Comparing nanobody mutations against a carboxypeptidase regulatory-like domain-containing protein

The target is a carboxypeptidase regulatory-like domain-containing protein from Pseudomonadota, possibly just one domain of it. The site consists mostly of beta strands, with adjoining loops.

Target sequence: MSTPKRPLFCALTVSALLLTPMSSMGESALTTQGSASASLQLRIIIPPVMRVMENSHPQLLDTSVGGEASAEQRLVVQSNMKRGFCVSLRRAAPQLGAWDLQTTPQSGVQLSALPDGYRVCGTRPGHYTLVLQHRFAISERHIEALRWPVQTDISAI

Starting nanobody: EVQLLESGGGEVQPGGSLRLSCAASGFTVSNNWMSWYRQAPGKQREWVSYISRNGETGYAESVKGRFTISRDNAKNTLYLQMSSLRAEDTAVYYCAKAVSDSAVTDNGRFPGVWGQGTLVTVKP

Folding the sequences together gives this model.
Amino acid sequence: MSTPKRPLFCALTVSALLLTPMSSMGESALTTQGSASASLQLRIIIPPVMRVMENSHPQLLDTSVGGEASAEQRLVVQSNMKRGFCVSLRRAAPQLGAWDLQTTPQSGVQLSALPDGYRVCGTRPGHYTLVLQHRFAISERHIEALRWPVQTDISAI
Amino acid sequence: EVQLLESGGGEVQPGGSLRLSCAASGFTVSNNWMSWYRQAPGKQREWVSYISRNGETGYAESVKGRFTISRDNAKNTLYLQMSSLRAEDTAVYYCAKAVSDSAVTDNGRFPGVWGQGTLVTVKP
């Protein structure tokens, strides 16, 4: 991310308004007389961005064999958050027993367990492709397919 | 390379017992979700048992109470202790290691690296 030159707002320099932030509690205003000395203040605002660009996974798990299932979930995250972001993955189905999650090792990515799931964090700004390999133990109470049993949420650190 | 070698199959009378072994190389059994599957002639492969990385176990209803999955970390070996065997337990038994990146292509039928299998025959 670069700091481009962006729009000028002379004359309305709020900074003239706030240039002297604190001390002044405002003296800046526009002090003086006549001359419109335009001071150009470049103000760069970089909005926070933390966006899930892809969250692909099966809609249903095949439980016809019973006992266990596996699935891949692919998450692509773009973030400019300086401290990073975390994705939480939580149980969303009562039929889940044991749940193993693995991801390909990747610089700046940390996987940790939670009481009801997992957390995968990216620790610095960037574009992250997270390939998550799930293995689930599934109750054999019913042989129908199971709806995707993982709730996925993203948050800033 | 990851390899799995099953052994311990053979013929047994109904009510008998066998212990299957799965020697692993190229990875550590205790760091992986490990499973047993079996395939009877002319049938689809079916799940038998799992042991998770933290040691939780589960069993298909048809074998619960009769089969026990375990592992020996010093020998890097997975086991299936089978007792009270029945004719319907006759099958080729496979051990399996979870696969991290090819699960989609497996369609859920063989979700891992497999051994060659070991035949268990329970004579009527």

Numbering is sequential along each chain, not by an antibody scheme. All structures and outcomes here are computed, with nothing measured at the bench. Each candidate is built from and compared with the reference, the best design so far.

The first candidate carries S100->Q and P111->Q in CDR3. S100 rests against target Q133 and makes a backbone hydrogen bond to it, while P111 grazes target S70 and R135. Predicted binding is greatly reduced. No reliable pose emerges, so contacts cannot explain the loss.

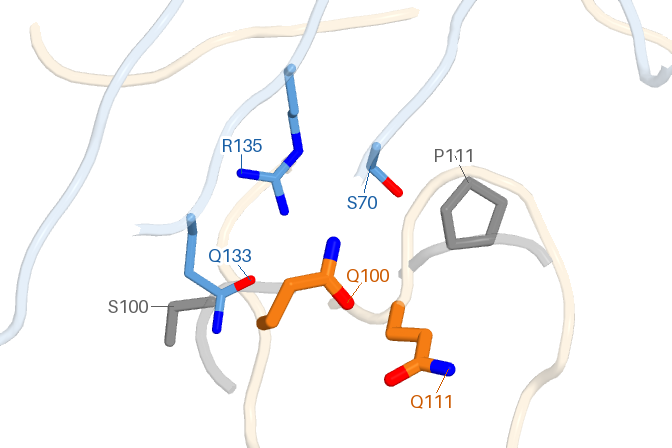
S100->Q and P111->Q near target S70, Q133 and R135, with old side chains gray, new ones orange and target residues blue. These views use one predicted model apiece and draw its polar contacts as dashes; a bond that most other predictions lack is treated as absent in the text.

Next come W33->Q and P111->E. Beside the light touch of P111, W33 in CDR1 does a lot: it hydrogen-bonds to target E68 and lies against target A98, D100, R135, F136 and A137. The pair is predicted to weaken binding sharply, leaving no dependable pose. Losing the broad indole ring is a plausible cause, though the proline change may contribute.

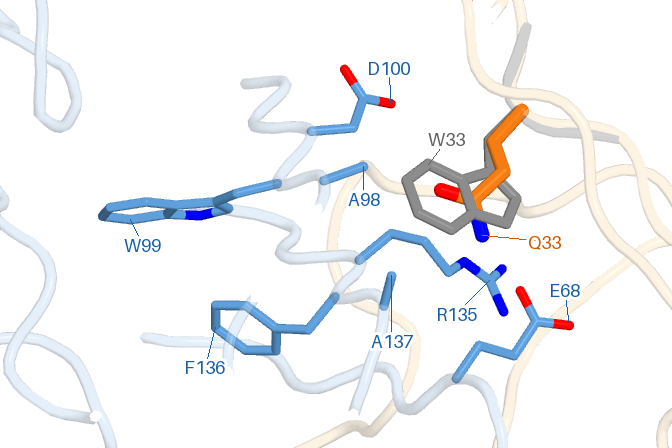
W33->Q overlaid on the earlier pose, near target E68, A98 and R135.

Candidate three combines E56->F, at a CDR2 residue touching target A98, with S100->H, at the contact with target Q133. It is predicted to bind much more weakly and cannot be placed with confidence. Either new ring might be hard to accommodate.

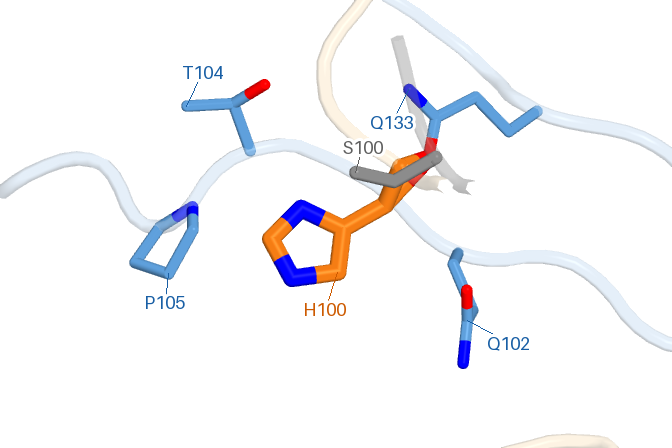
S100->H near target Q102 and Q133.

R53->Y is paired with V99->S. R53 in CDR2 forms a salt bridge with target D100, touches target Q102 and hydrogen-bonds to the backbone of target L101; V99 only brushes target R135. Predicted binding falls steeply, and the pose is uncertain. Tyrosine cannot supply the positive charge, which may be part of the reason.

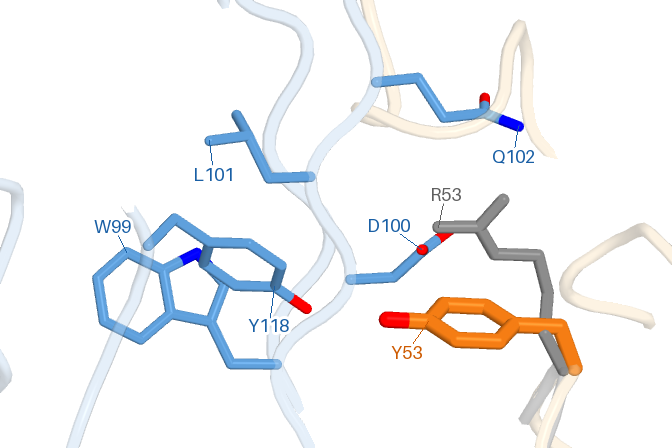
R53->Y overlaid on the earlier pose, near target D100, L101 and Q102.

N107->R alone changes a CDR3 residue with no lasting target contact. Predicted binding is essentially unchanged, so the reference stays. In a shifted pose, R107 grazes target D62 and binder R109 settles against that aspartate, but binder S100 loses its backbone bond to target Q133. The gains and the loss may cancel.

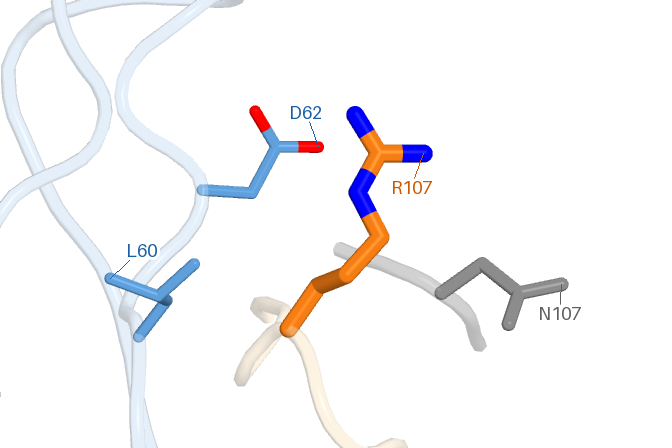
N107->R near target L60 and D62, with the old binder overlaid on the new pose.

The same asparagine is replaced in N107->Y, together with N32->H, where N32 lightly touches target Q102. This candidate is predicted to bind far more weakly. It has no trustworthy pose, and the sparse original contacts offer no explanation.

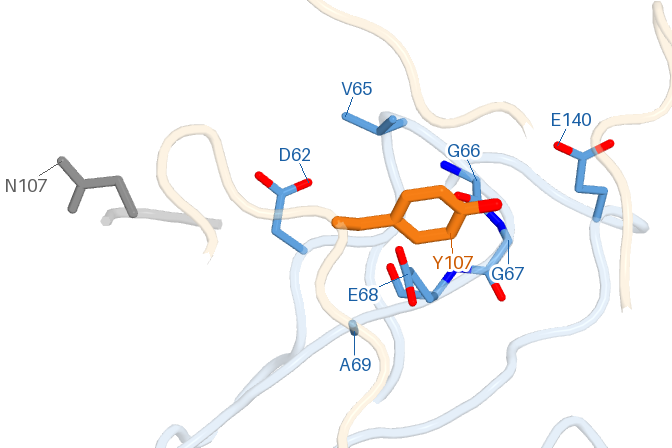
N107->Y overlaid on the earlier pose, near target D62, V65 and E68.

Candidate seven has W33->A, at the ring lying across target R135 to A137, and V99->L, at a marginal contact with target R135. Predicted binding is severely reduced, with no settled pose. Alanine presumably leaves the ring's patch uncovered, although its effect is not isolated.

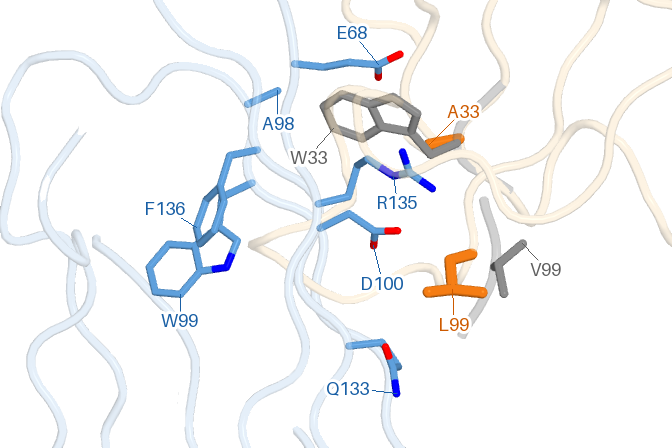
W33->A and V99->L overlaid on the earlier pose, near target E68, R135 and F136.

S35->K and S52->V replace two serines, the first hydrogen-bonded to target E68 and the second just reaching target A98. Together they are predicted to weaken binding greatly, and the placement is unreliable. Lysine could complement glutamate in charge, but it may be too long for a space that fits serine.

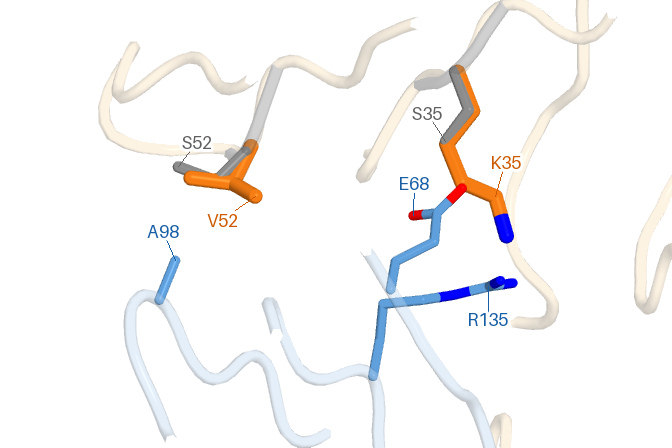
S35->K and S52->V overlaid on the earlier pose, near target E68, A98 and R135.

W33->Y with S100->N alters the hydrogen-bond partners of target E68 and Q133, respectively. Predicted binding is much reduced, without a credible pose. Tyrosine may not reproduce the indole's shape and bonding geometry, but the asparagine could also be responsible.

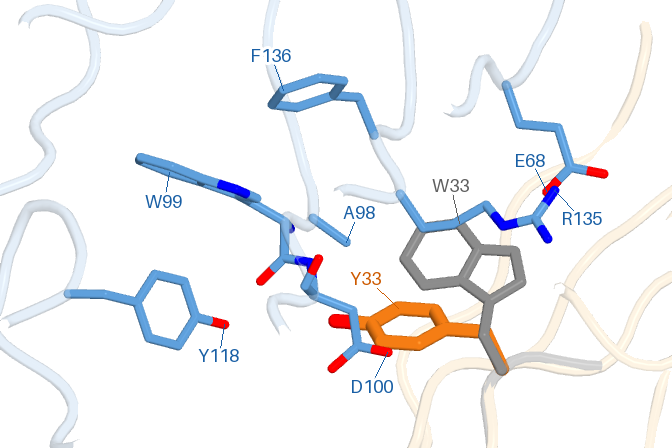
W33->Y overlaid on the earlier pose, near target E68, D100 and R135.

Candidate ten makes E56->G and S100->T, at the contacts with target A98 and Q133. It is predicted to bind more weakly. The pose moves, G56 has no steady partner and T100 only skims target Q133, although binder W33 now presses against target E68. Thinner contact at both mutated positions may explain the decline.

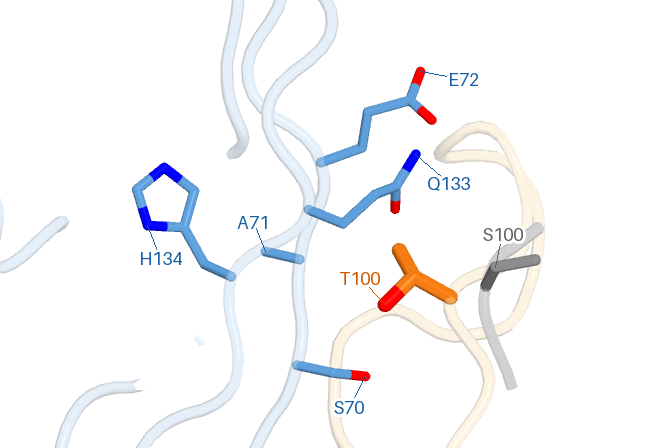
S100->T near target S70 and Q133, with the old binder overlaid on the new pose.

N54->R changes a CDR2 residue that has no persistent contact with the target. It is predicted to strengthen binding, and this candidate becomes the reference. R54 hydrogen-bonds to the backbone of target W99, probably helped by arginine's longer reach. The pose shifts too: binder R53 trades its salt bridge with target D100 for a backbone hydrogen bond, binder E56 approaches that like-charged aspartate, and binder S100 loses its backbone bond to target Q133.

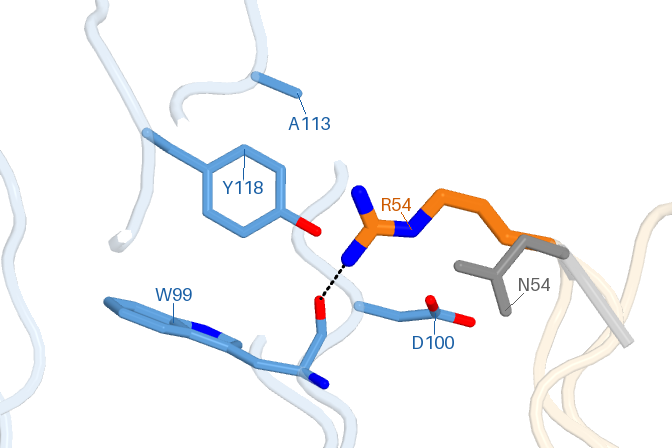
N54->R near target W99, D100 and Y118.

With R54 in place, S100->W and P111->V change residues that now only brush the target, the former at Q133 and the latter at S70 and R135. Predicted binding is improved, and both mutations enter the reference. W100 lies against target A71, Q133, H134 and R135, while V111 keeps the same light contacts. Binder N107 gains a backbone-to-backbone bond with target D62, and binder F110 meets target E68. Either the larger ring or a loop freed from proline could be helping.

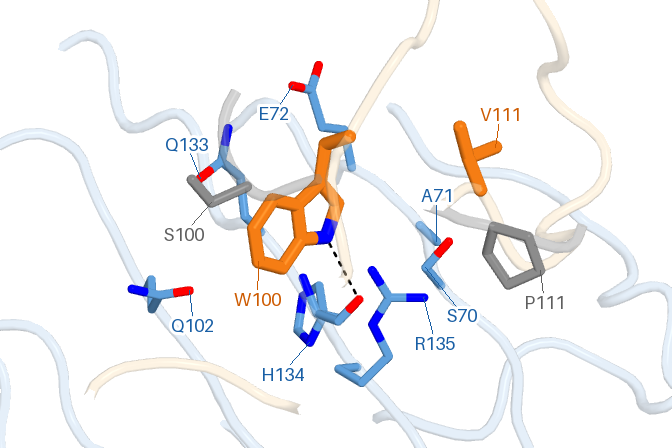
S100->W and P111->V near target S70, A71, Q133 and R135, with the old binder overlaid on the new pose.

W100->S and N107->R then replace the ring against target Q133 and the asparagine bonded to target D62. The candidate is predicted to bind more tightly and takes over as the reference. S100 hydrogen-bonds to target Q133, and R107 rests on target L60. New backbone-to-backbone bonds join binder D106 to target Q59 and L60, and binder G108 to target L60. This strand-like pairing may outweigh the lost ring contacts. Neither mutation is isolated here, and since N107->R made little difference in the starting design, any benefit from it seems to depend on context.

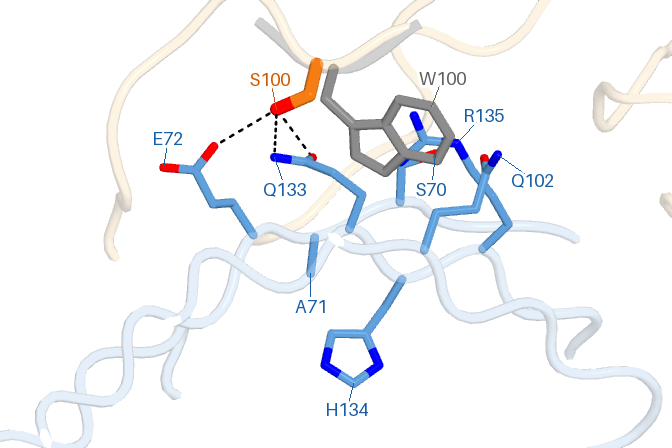
W100->S near target A71, Q133 and R135.

D106->L changes the residue whose backbone pairs with target Q59 and L60. Predicted binding drops sharply. In the shifted pose, L106 merely grazes target Q133, binder R107 leaves target L60, and binder Y37 and W47 lose contacts with target V65, although binder F110 gains target A69 and R135. Leucine has the same backbone groups, so the aspartate side chain probably supports the loop shape needed for pairing.

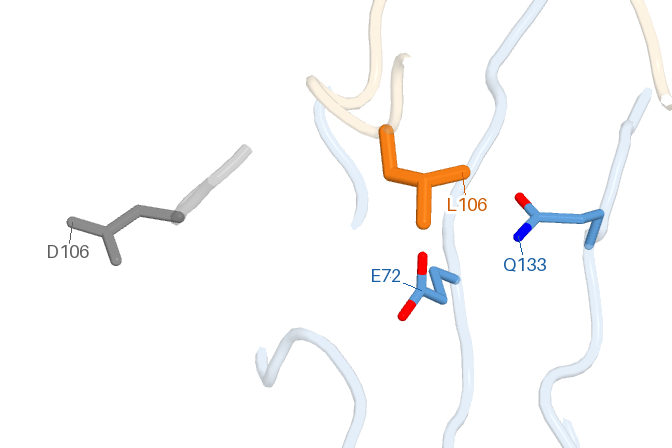
D106->L near target E72 and Q133, with the old binder overlaid on the new pose.

S100->K and F110->Q replace the serine bonded to target Q133 and the ring against target E68. This candidate is predicted to bind far more weakly. The pose rearranges: K100 makes a backbone hydrogen bond to target S70, and Q110 finds no steady partner. Binder V99 and S102 gain contacts, but binder D106 loses its pairing and binder W47 its hydrogen bond to target E68. Either mutation may have pulled CDR3 out of register.

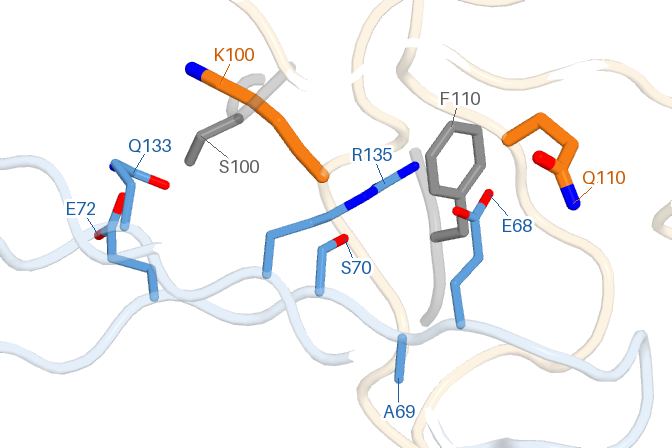
S100->K and F110->Q near target E68, S70 and Q133.

The best design overall is candidate thirteen, which carries N54->R, N107->R and P111->V and is predicted to bind far more tightly than the start, in a confidently modelled complex.

Final nanobody: EVQLLESGGGEVQPGGSLRLSCAASGFTVSNNWMSWYRQAPGKQREWVSYISRRGETGYAESVKGRFTISRDNAKNTLYLQMSSLRAEDTAVYYCAKAVSDSAVTDRGRFVGVWGQGTLVTVKP

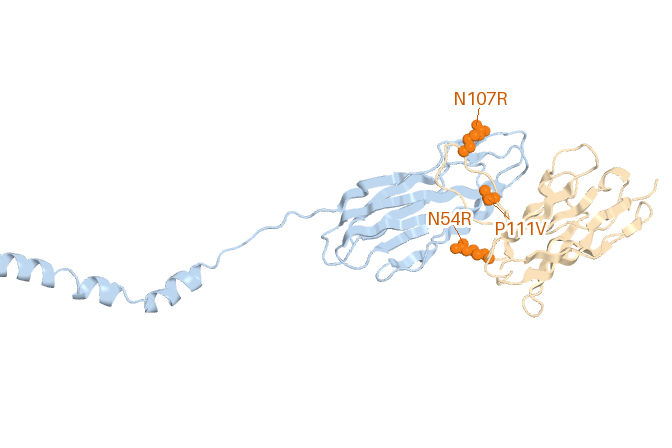
The final complex, with the target pale blue, the binder pale orange and side chains that differ from the start as orange spheres.

The predictions favor a binder that surrounds target E68 with hydrogen bonds from W33, S35, Y37 and W47, with F110 alongside, and covers target A98 and A137 with the rings of W33 and Y50. In CDR2 they favor long, positive arginines at 53 and 54, near target W99 and D100. In CDR3 they favor serine at 100, aspartate at 106, arginine at 107 and valine at 111, in a loop whose backbone pairs with target Q59, L60, D62 and S70 while binder R109 forms a salt bridge with target D62.

The clearest thing to avoid is leucine at binder position 106. The predictions also argue against replacing binder W33, S35, R53 or F110, though that evidence comes only from paired mutations.